Scientist: An isoleucine sits where the flexible N-terminus of our target, the bacterial RNA-binding protein Hfq, turns into a helix.

The target sequence is MSKKINIQDVFLNHLRKKRIPMTVYLVNGVKIEGVIKGFDNFVIIMKDESQKMIYKHAISTIEPSEEILELEMN

The starting minibinder, with 89 residues, is SKFLKDFVKDFLDLIKDEPPRERLENLADFILQGKNFFKSKDAFKKFLKELAKVADKKMAKFIKKVLKAADKGFSEDEIEKILDEFLNQ

Predicted structure:
């Protein structure tokens, strides 16, 4: 059976493909910054200087950087 | 926002080759997921506004009806009623 389109998967894959820096806030208050390198149903892999595996259930908020520029032109 | 615009374009690309009925059904389901995925009503409404800007005419009309309903609070039943109206036109 074909799988339903999952909004979280689309969101995470977009961040991965475009290499958009993001901040992840954990439920314990810890803040992790970096670029998403991969993910599955249970974890995401983020990289700044080092790679970190973060369990999705530990995440409270994901905040994409608003300073990723398109340098648009007129 | 540019991030939201590009994000919703990725979704629309995933369904672009589906029959019109199935595209509208997937759109409705994606919007329902968005209601829970975005932390605030403001973020959810921004998501809908960006989605409507890049969607085709029929989808944009659907999204705008959902956006009106979102201002008043809505349930899965309300989205499905709106979907049924659009599928039966």
């Amino acid at each position: 059976m074909s799988k339903k389109i999952n909004i979280q998967d689309v969101f995470l894959n977009h961040l991965r493909k475009k290499r958009i820096p993001m901040t992840v806030y954990l439920v314990n208050g810890v803040k992790i910054e970096g670029v998403i390198k991969g993910f599955d149903n249970f974890v995401i892999i983020m990289k700044d200087e080092s790679q970190k595996m973060i369990y999705k259930h530990a995440i409270s908020t994901i905040e994409p950087s608003e300073e990723i520029l398109e340098l648009e032109m007129n | 926002s540019k991030f939201l615009k590009d994000f919703v374009k990725d979704f629309l690309d995933l369904i672009k080759d589906e029959p019109p009925r199935e595209r509208l059904e997937n759109l409705a389901d994606f919007i329902l997921q968005g209601k829970n995925f975005f932390k605030s009503k403001d973020a959810f409404k921004k998501f809908l506004k960006e989605l409507a800007k890049v969607a085709d005419k029929k989808m944009a009309k659907f999204i705008k009806k959902v956006l009106k309903a979102a201002d008043k609070g809505f349930s899965e039943d309300e989205i499905e009623k709106i979907l049924d109206e659009f599928l039966n036109q």

How do they meet?

Colleague: That isoleucine, Hfq Ile7, contacts binder Phe7, Phe30, Gln33, Phe37 and Phe47. All the structures and binding outcomes here are computational estimates, not measurements.

Scientist: What does Gln33→Thr do in the binder's second helix?

Colleague: Predicted affinity decreases sharply. Gln33 hydrogen-bonds to the backbone of Hfq Ile5 and Ile7. Threonine is probably too short to bridge them, though this variant cannot be placed reliably.

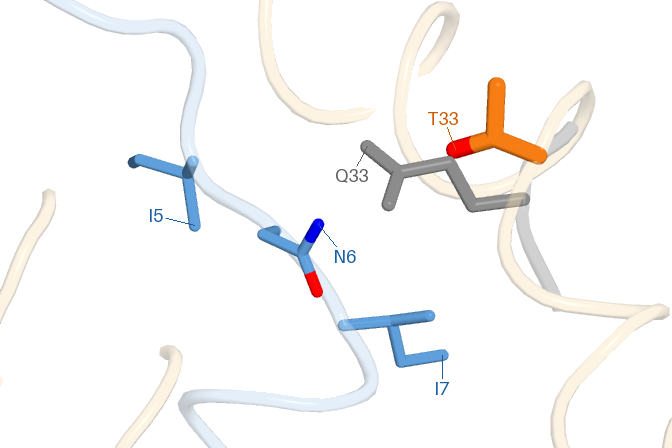
Gln33→Thr overlaid on the parent's pose, with the old side chain gray, the new one orange, and Hfq Ile5, Asn6 and Ile7 blue. Only one of the repeated predictions is pictured each time, with dashes for its possible hydrogen bonds; a bond that most other predictions lack is treated as absent in the text.

Scientist: And Gln33→Ser?

Colleague: Predicted affinity decreases. Serine touches Hfq Asn6 and keeps the bond to Ile7 but loses the one to Ile5, again suggesting that glutamine's reach matters.

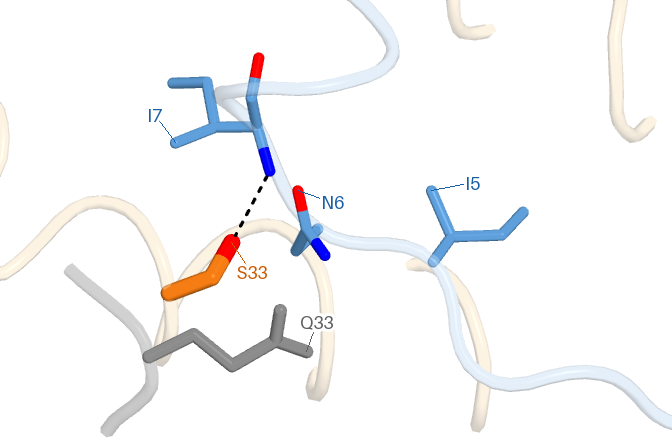
Gln33→Ser with Hfq Ile5, Asn6 and Ile7.

Scientist: What about Phe37→Leu, further along that helix?

Colleague: There is a large decrease in predicted affinity. The ring covers Hfq Ile7, Gln8 and Phe11, whereas the smaller leucine reaches only Ile7.

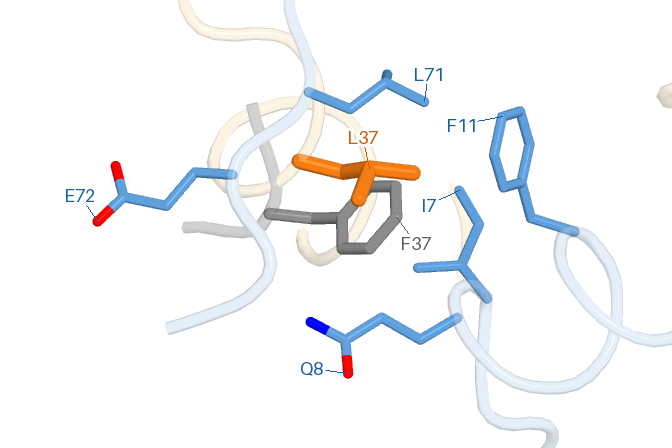
Phe37→Leu with Hfq Ile7, Gln8 and Phe11.

Scientist: Phe38→Ser, in the following loop?

Colleague: Predicted affinity decreases steeply, and no dependable binding arrangement emerges. Phe38 only grazes Hfq Ile7 here, so its contacts hardly explain the loss.

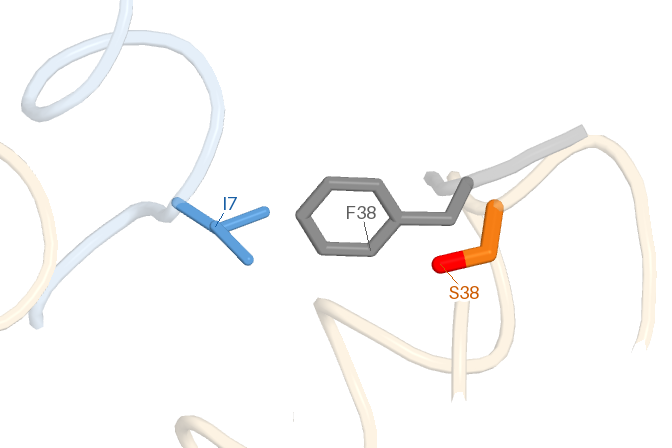
Phe38→Ser overlaid on the parent's pose, beside Hfq Ile7.

Scientist: Ala43→Thr, in the third helix?

Colleague: Predicted affinity increases, and Thr43 enters the parent sequence. Alanine has no consistent target contact, while the larger threonine brushes Hfq Ile68 and Leu69, perhaps extending the interface toward the target's C-terminal tail.

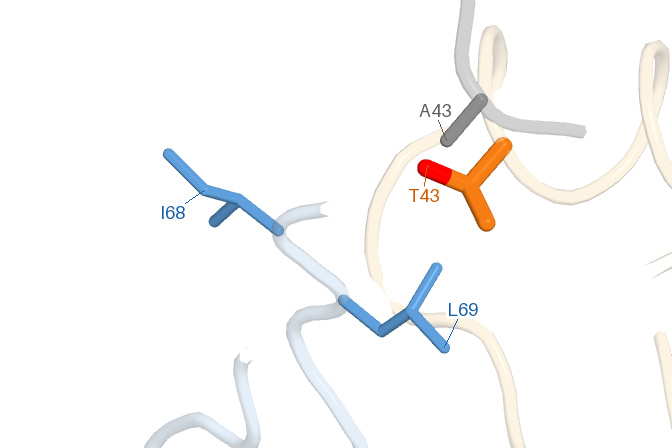
Ala43→Thr with Hfq Ile68 and Leu69.

Scientist: How does Phe7→Leu fare, in the first helix?

Colleague: It greatly decreases predicted affinity. The ring lies against Hfq Ile7, Val10, Phe11 and His14. The variant's placement is uncertain, but leucine may be too small to cover that helical face.

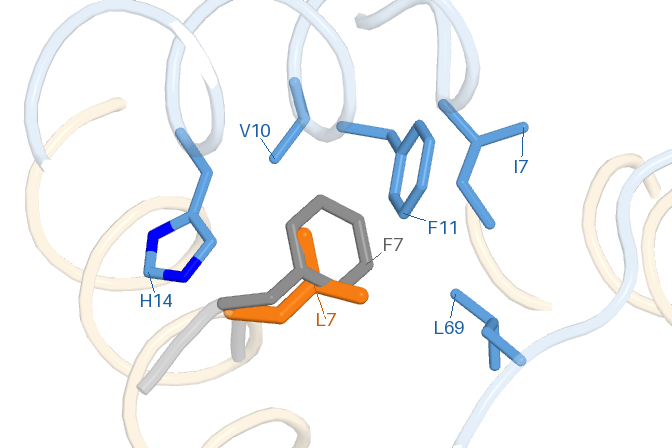
Phe7→Leu with Hfq Ile7, Val10, Phe11 and His14.

Scientist: Leu4→Asp together with Phe11→Ile, in the same helix?

Colleague: Predicted affinity decreases sharply, with no reliable pose. In the parent, binder Leu4 skims Hfq Glu67 and binder Phe11 contacts Hfq Ile5. Charge repulsion or lost aromatic packing could be responsible, but the mutations cannot be separated.

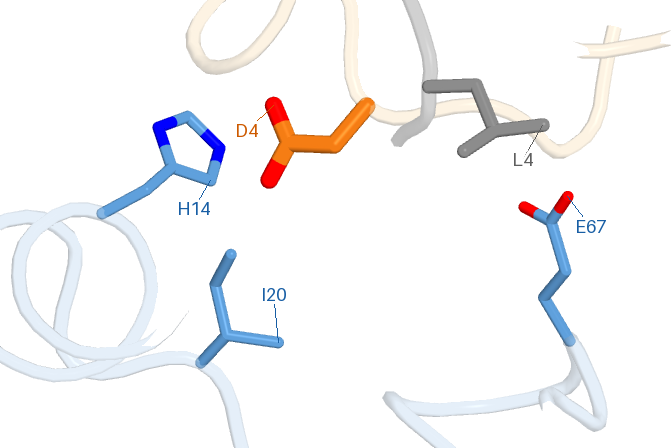
Leu4→Asp with Hfq His14, Ile20 and Glu67.

Scientist: Phe3→Leu, near the binder's N-terminus?

Colleague: Predicted affinity decreases. Phe3 nestles among Hfq Phe11, His14, Leu15, Ile20, Pro64 and Leu69. Leucine keeps only Pro64 of these and meets Glu67 instead, apparently leaving a largely hydrophobic pocket unfilled.

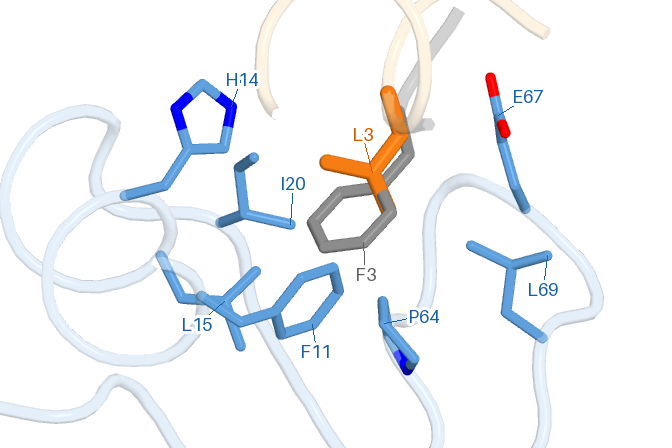
Phe3→Leu with Hfq Phe11, His14, Leu15, Ile20, Pro64 and Glu67.

Scientist: What about Asp6→Gly in the first helix with Phe37→His in the second?

Colleague: The pair increases predicted affinity, and both join the parent sequence. Position 6 only brushes Hfq His14 either way. Histidine gives up Hfq Phe11 but keeps Ile7, Leu71 and a backbone pairing with Glu72, adding hydrogen bonds to Gln8 and the Glu72 backbone. Binder Lys39 also switches its salt bridge from Hfq Glu72 to Glu70. A polar ring may suit this mixed surface, though either mutation could contribute.

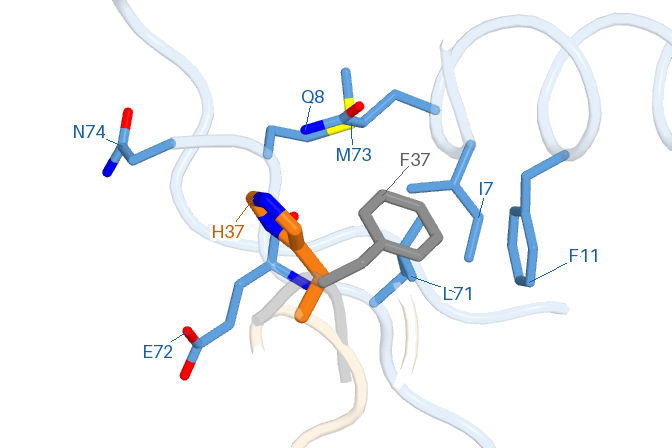
Phe37→His with Hfq Ile7, Gln8, Phe11, Leu71 and Glu72.

Scientist: Met59→Glu, in the fourth helix?

Colleague: Predicted affinity increases, so Glu59 is carried forward. Neither residue touches Hfq consistently, and the contacts don't explain the gain. Binder His37 now leans on Hfq Glu72 instead of Ile7 and loses its extra bond to the Glu72 backbone.

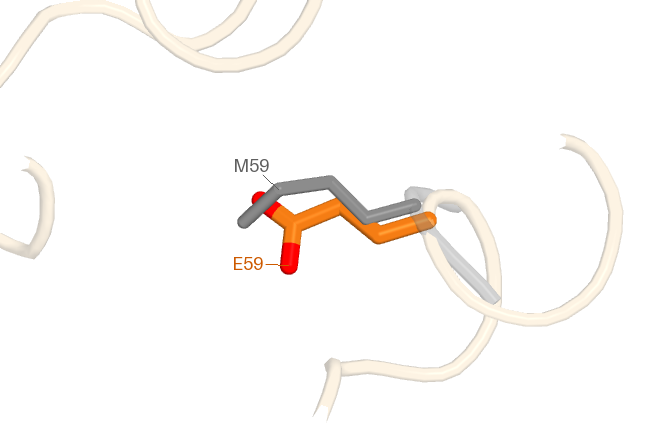
Met59→Glu, with no Hfq residue near enough to draw.

Scientist: And the reversal, His37→Phe?

Colleague: That decreases predicted affinity, showing that histidine itself is favored in this background. Phenylalanine regains Hfq Ile7, Gln8 and Phe11, but binder Phe38 loses Hfq Ile7 and Leu69, and binder Leu4 also loses Leu69. Broader local packing seems to cost contacts elsewhere.

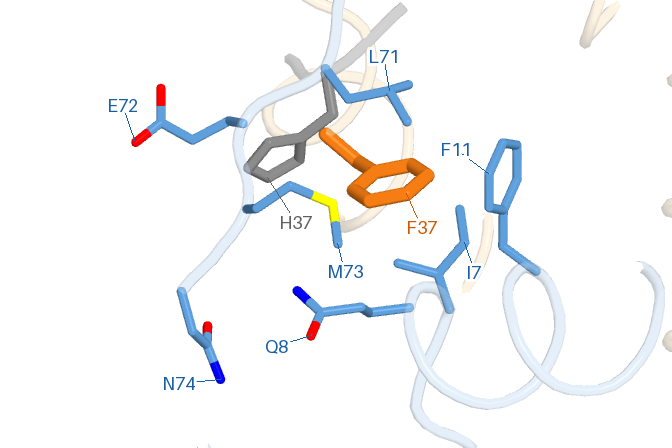
His37→Phe with Hfq Ile7, Gln8, Phe11, Leu71 and Glu72.

Scientist: What happens with Phe3→Pro?

Colleague: A large decrease in predicted affinity follows. Proline makes a backbone hydrogen bond to Hfq His14 and touches Glu67, but the ring's hydrophobic contacts vanish. Binder Ser1 also loses its bond to Glu67.

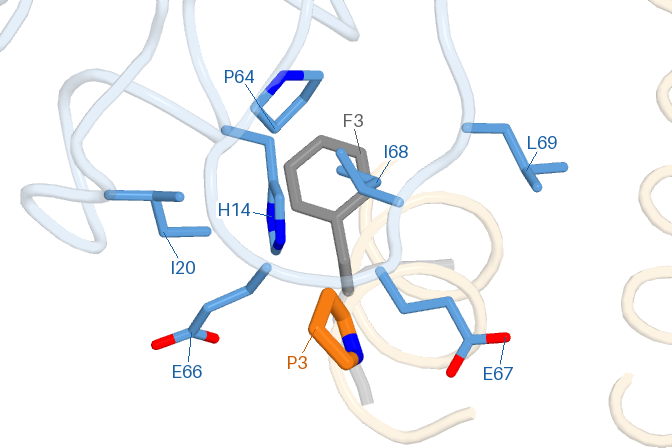
Phe3→Pro with Hfq His14, Ile20, Pro64 and Glu67.

Scientist: And Phe7→Lys?

Colleague: Predicted affinity decreases steeply, leaving the pose unresolved. A flexible, charged chain probably substitutes poorly for a ring against Hfq Ile7, Val10 and Phe11.

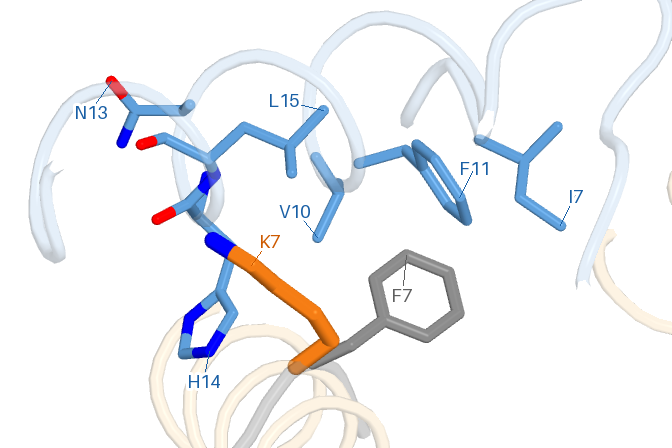
Phe7→Lys overlaid on the parent's pose, with Hfq Ile7, Val10, Phe11 and His14.

Scientist: Gly6→Leu with Gln33→His?

Colleague: Together they greatly decrease predicted affinity, and the docking is uncertain. Histidine may be unable to reproduce glutamine's bonds to the Hfq backbone, but leucine's added bulk near Hfq His14 could also matter.

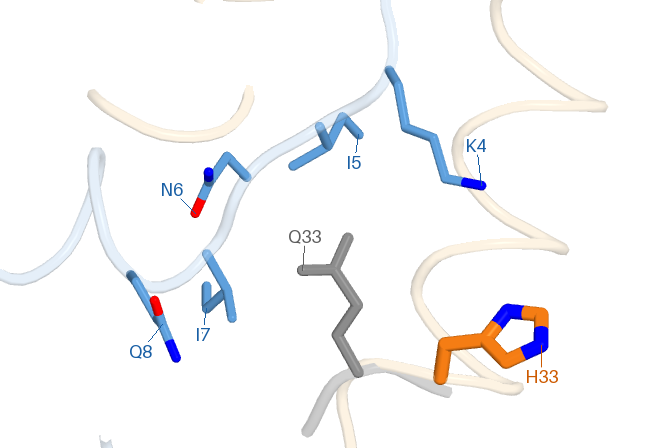
Gln33→His with Hfq Ile5, Asn6 and Ile7.

Scientist: Gly34→Glu, in the second helix?

Colleague: Predicted affinity decreases sharply, without a trustworthy pose. Gly34 lightly touches Hfq Ile7, so a long, charged side chain would plausibly crowd that hydrophobic residue.

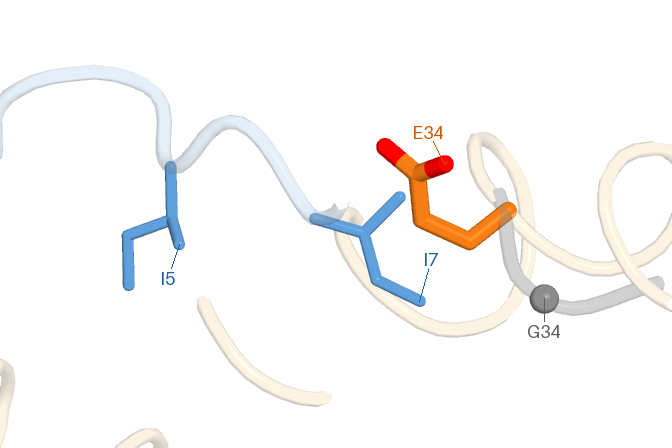
Gly34→Glu with Hfq Ile5 and Ile7.

Scientist: How about the binder's Phe11→Leu?

Colleague: Predicted affinity decreases. Leucine contacts Hfq Ile7 and Val10 instead of Ile5, while binder Phe30 loses Val10. The larger ring seems better placed to hold Ile5.

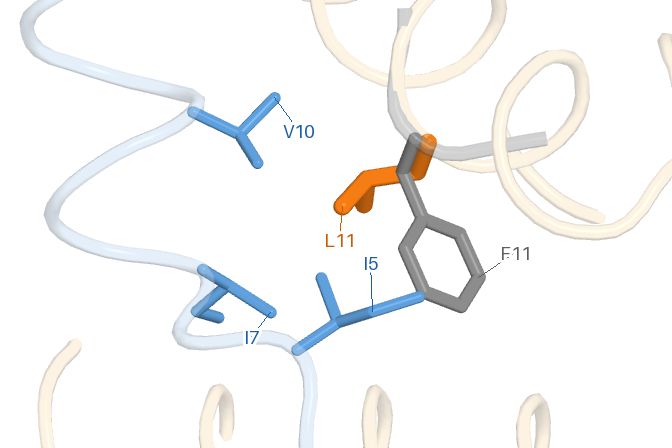
Phe11→Leu with Hfq Ile5, Ile7 and Val10.

Scientist: Asn36→Gln with Phe38→Tyr, around the end of the second helix?

Colleague: The decrease in predicted affinity is large. Position 36 loses a faint contact with Hfq Glu72. Phe38 in this parent lies against Hfq Ile7, Leu69 and Leu71, whereas tyrosine meets Glu70 and Leu71. Its hydroxyl may fit that nonpolar patch badly, though neither mutation is isolated.

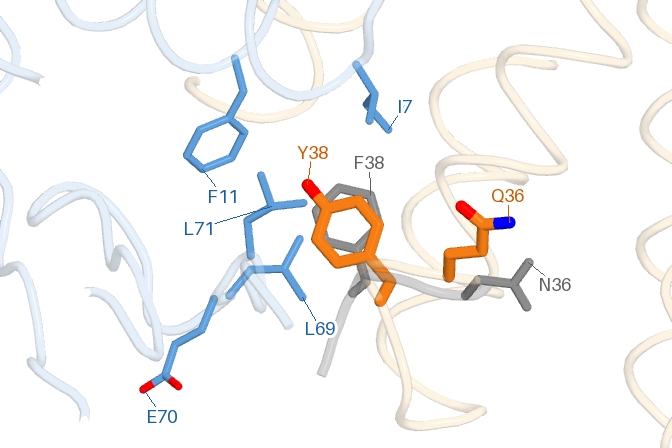
Phe38→Tyr and Asn36→Gln with Hfq Ile7, Leu69, Glu70 and Leu71.

Scientist: Ser1→Asn, at the binder's tip?

Colleague: It decreases predicted affinity. Both residues hydrogen-bond to Hfq Glu67, so the contacts offer no clear reason.

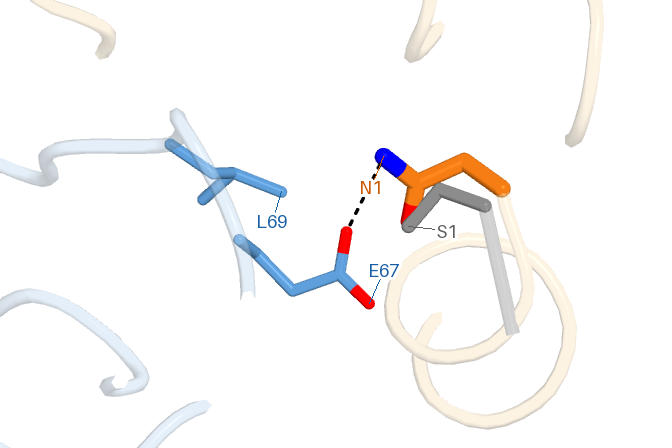
Ser1→Asn with Hfq Glu67 and Leu69.

Scientist: Ser1→Tyr, plus Phe30→Met in the second helix?

Colleague: Predicted affinity decreases greatly. Tyrosine loses the bond to Hfq Glu67, and methionine keeps Hfq Ile5 and Ile7 but misses Val10. Either loss could contribute.

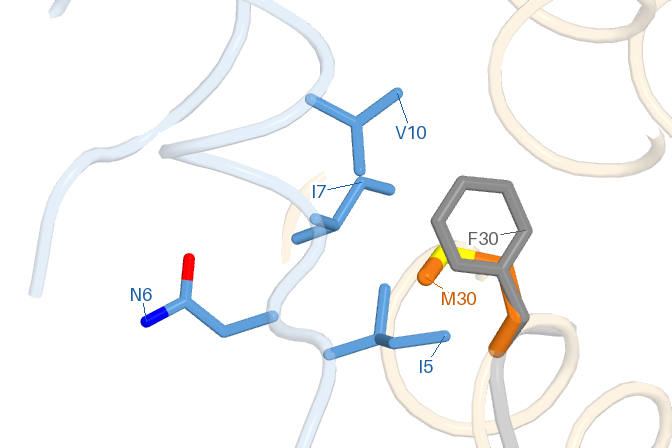
Phe30→Met with Hfq Ile5, Ile7 and Val10.

Scientist: Which design comes out best overall?

Colleague: The one carrying Asp6→Gly, Phe37→His, Ala43→Thr and Met59→Glu. Its predicted affinity is far above the starting design's, and its interface is modelled with confidence.

Its sequence is SKFLKGFVKDFLDLIKDEPPRERLENLADFILQGKNHFKSKDTFKKFLKELAKVADKKEAKFIKKVLKAADKGFSEDEIEKILDEFLNQ

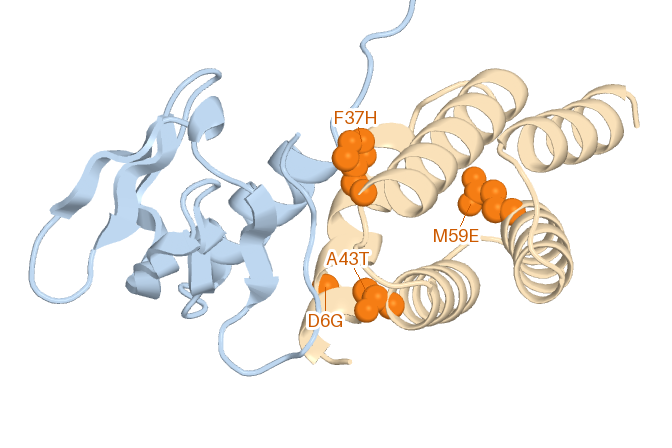
The final complex, with Hfq pale blue, the binder pale orange and side chains that differ from the start as orange spheres.

Scientist: So what does Hfq want from a binder?

Colleague: The predictions favor phenylalanines at binder positions 3 and 7 against Hfq's helix and the adjoining pocket, and at 11 against Hfq Ile5. Evidence for Phe30 and Phe38 points the same way, though it rests wholly or partly on paired mutations. Among polar residues, they favor Gln33 to reach the target's backbone, Ser1 beside Hfq Glu67, and His37 and Thr43 along the target's tail. They disfavor replacing the aromatic anchors with smaller or charged side chains, even hydrophobic leucine, as well as shortening Gln33 or putting a bulky, charged residue at position 34 beside Hfq Ile7.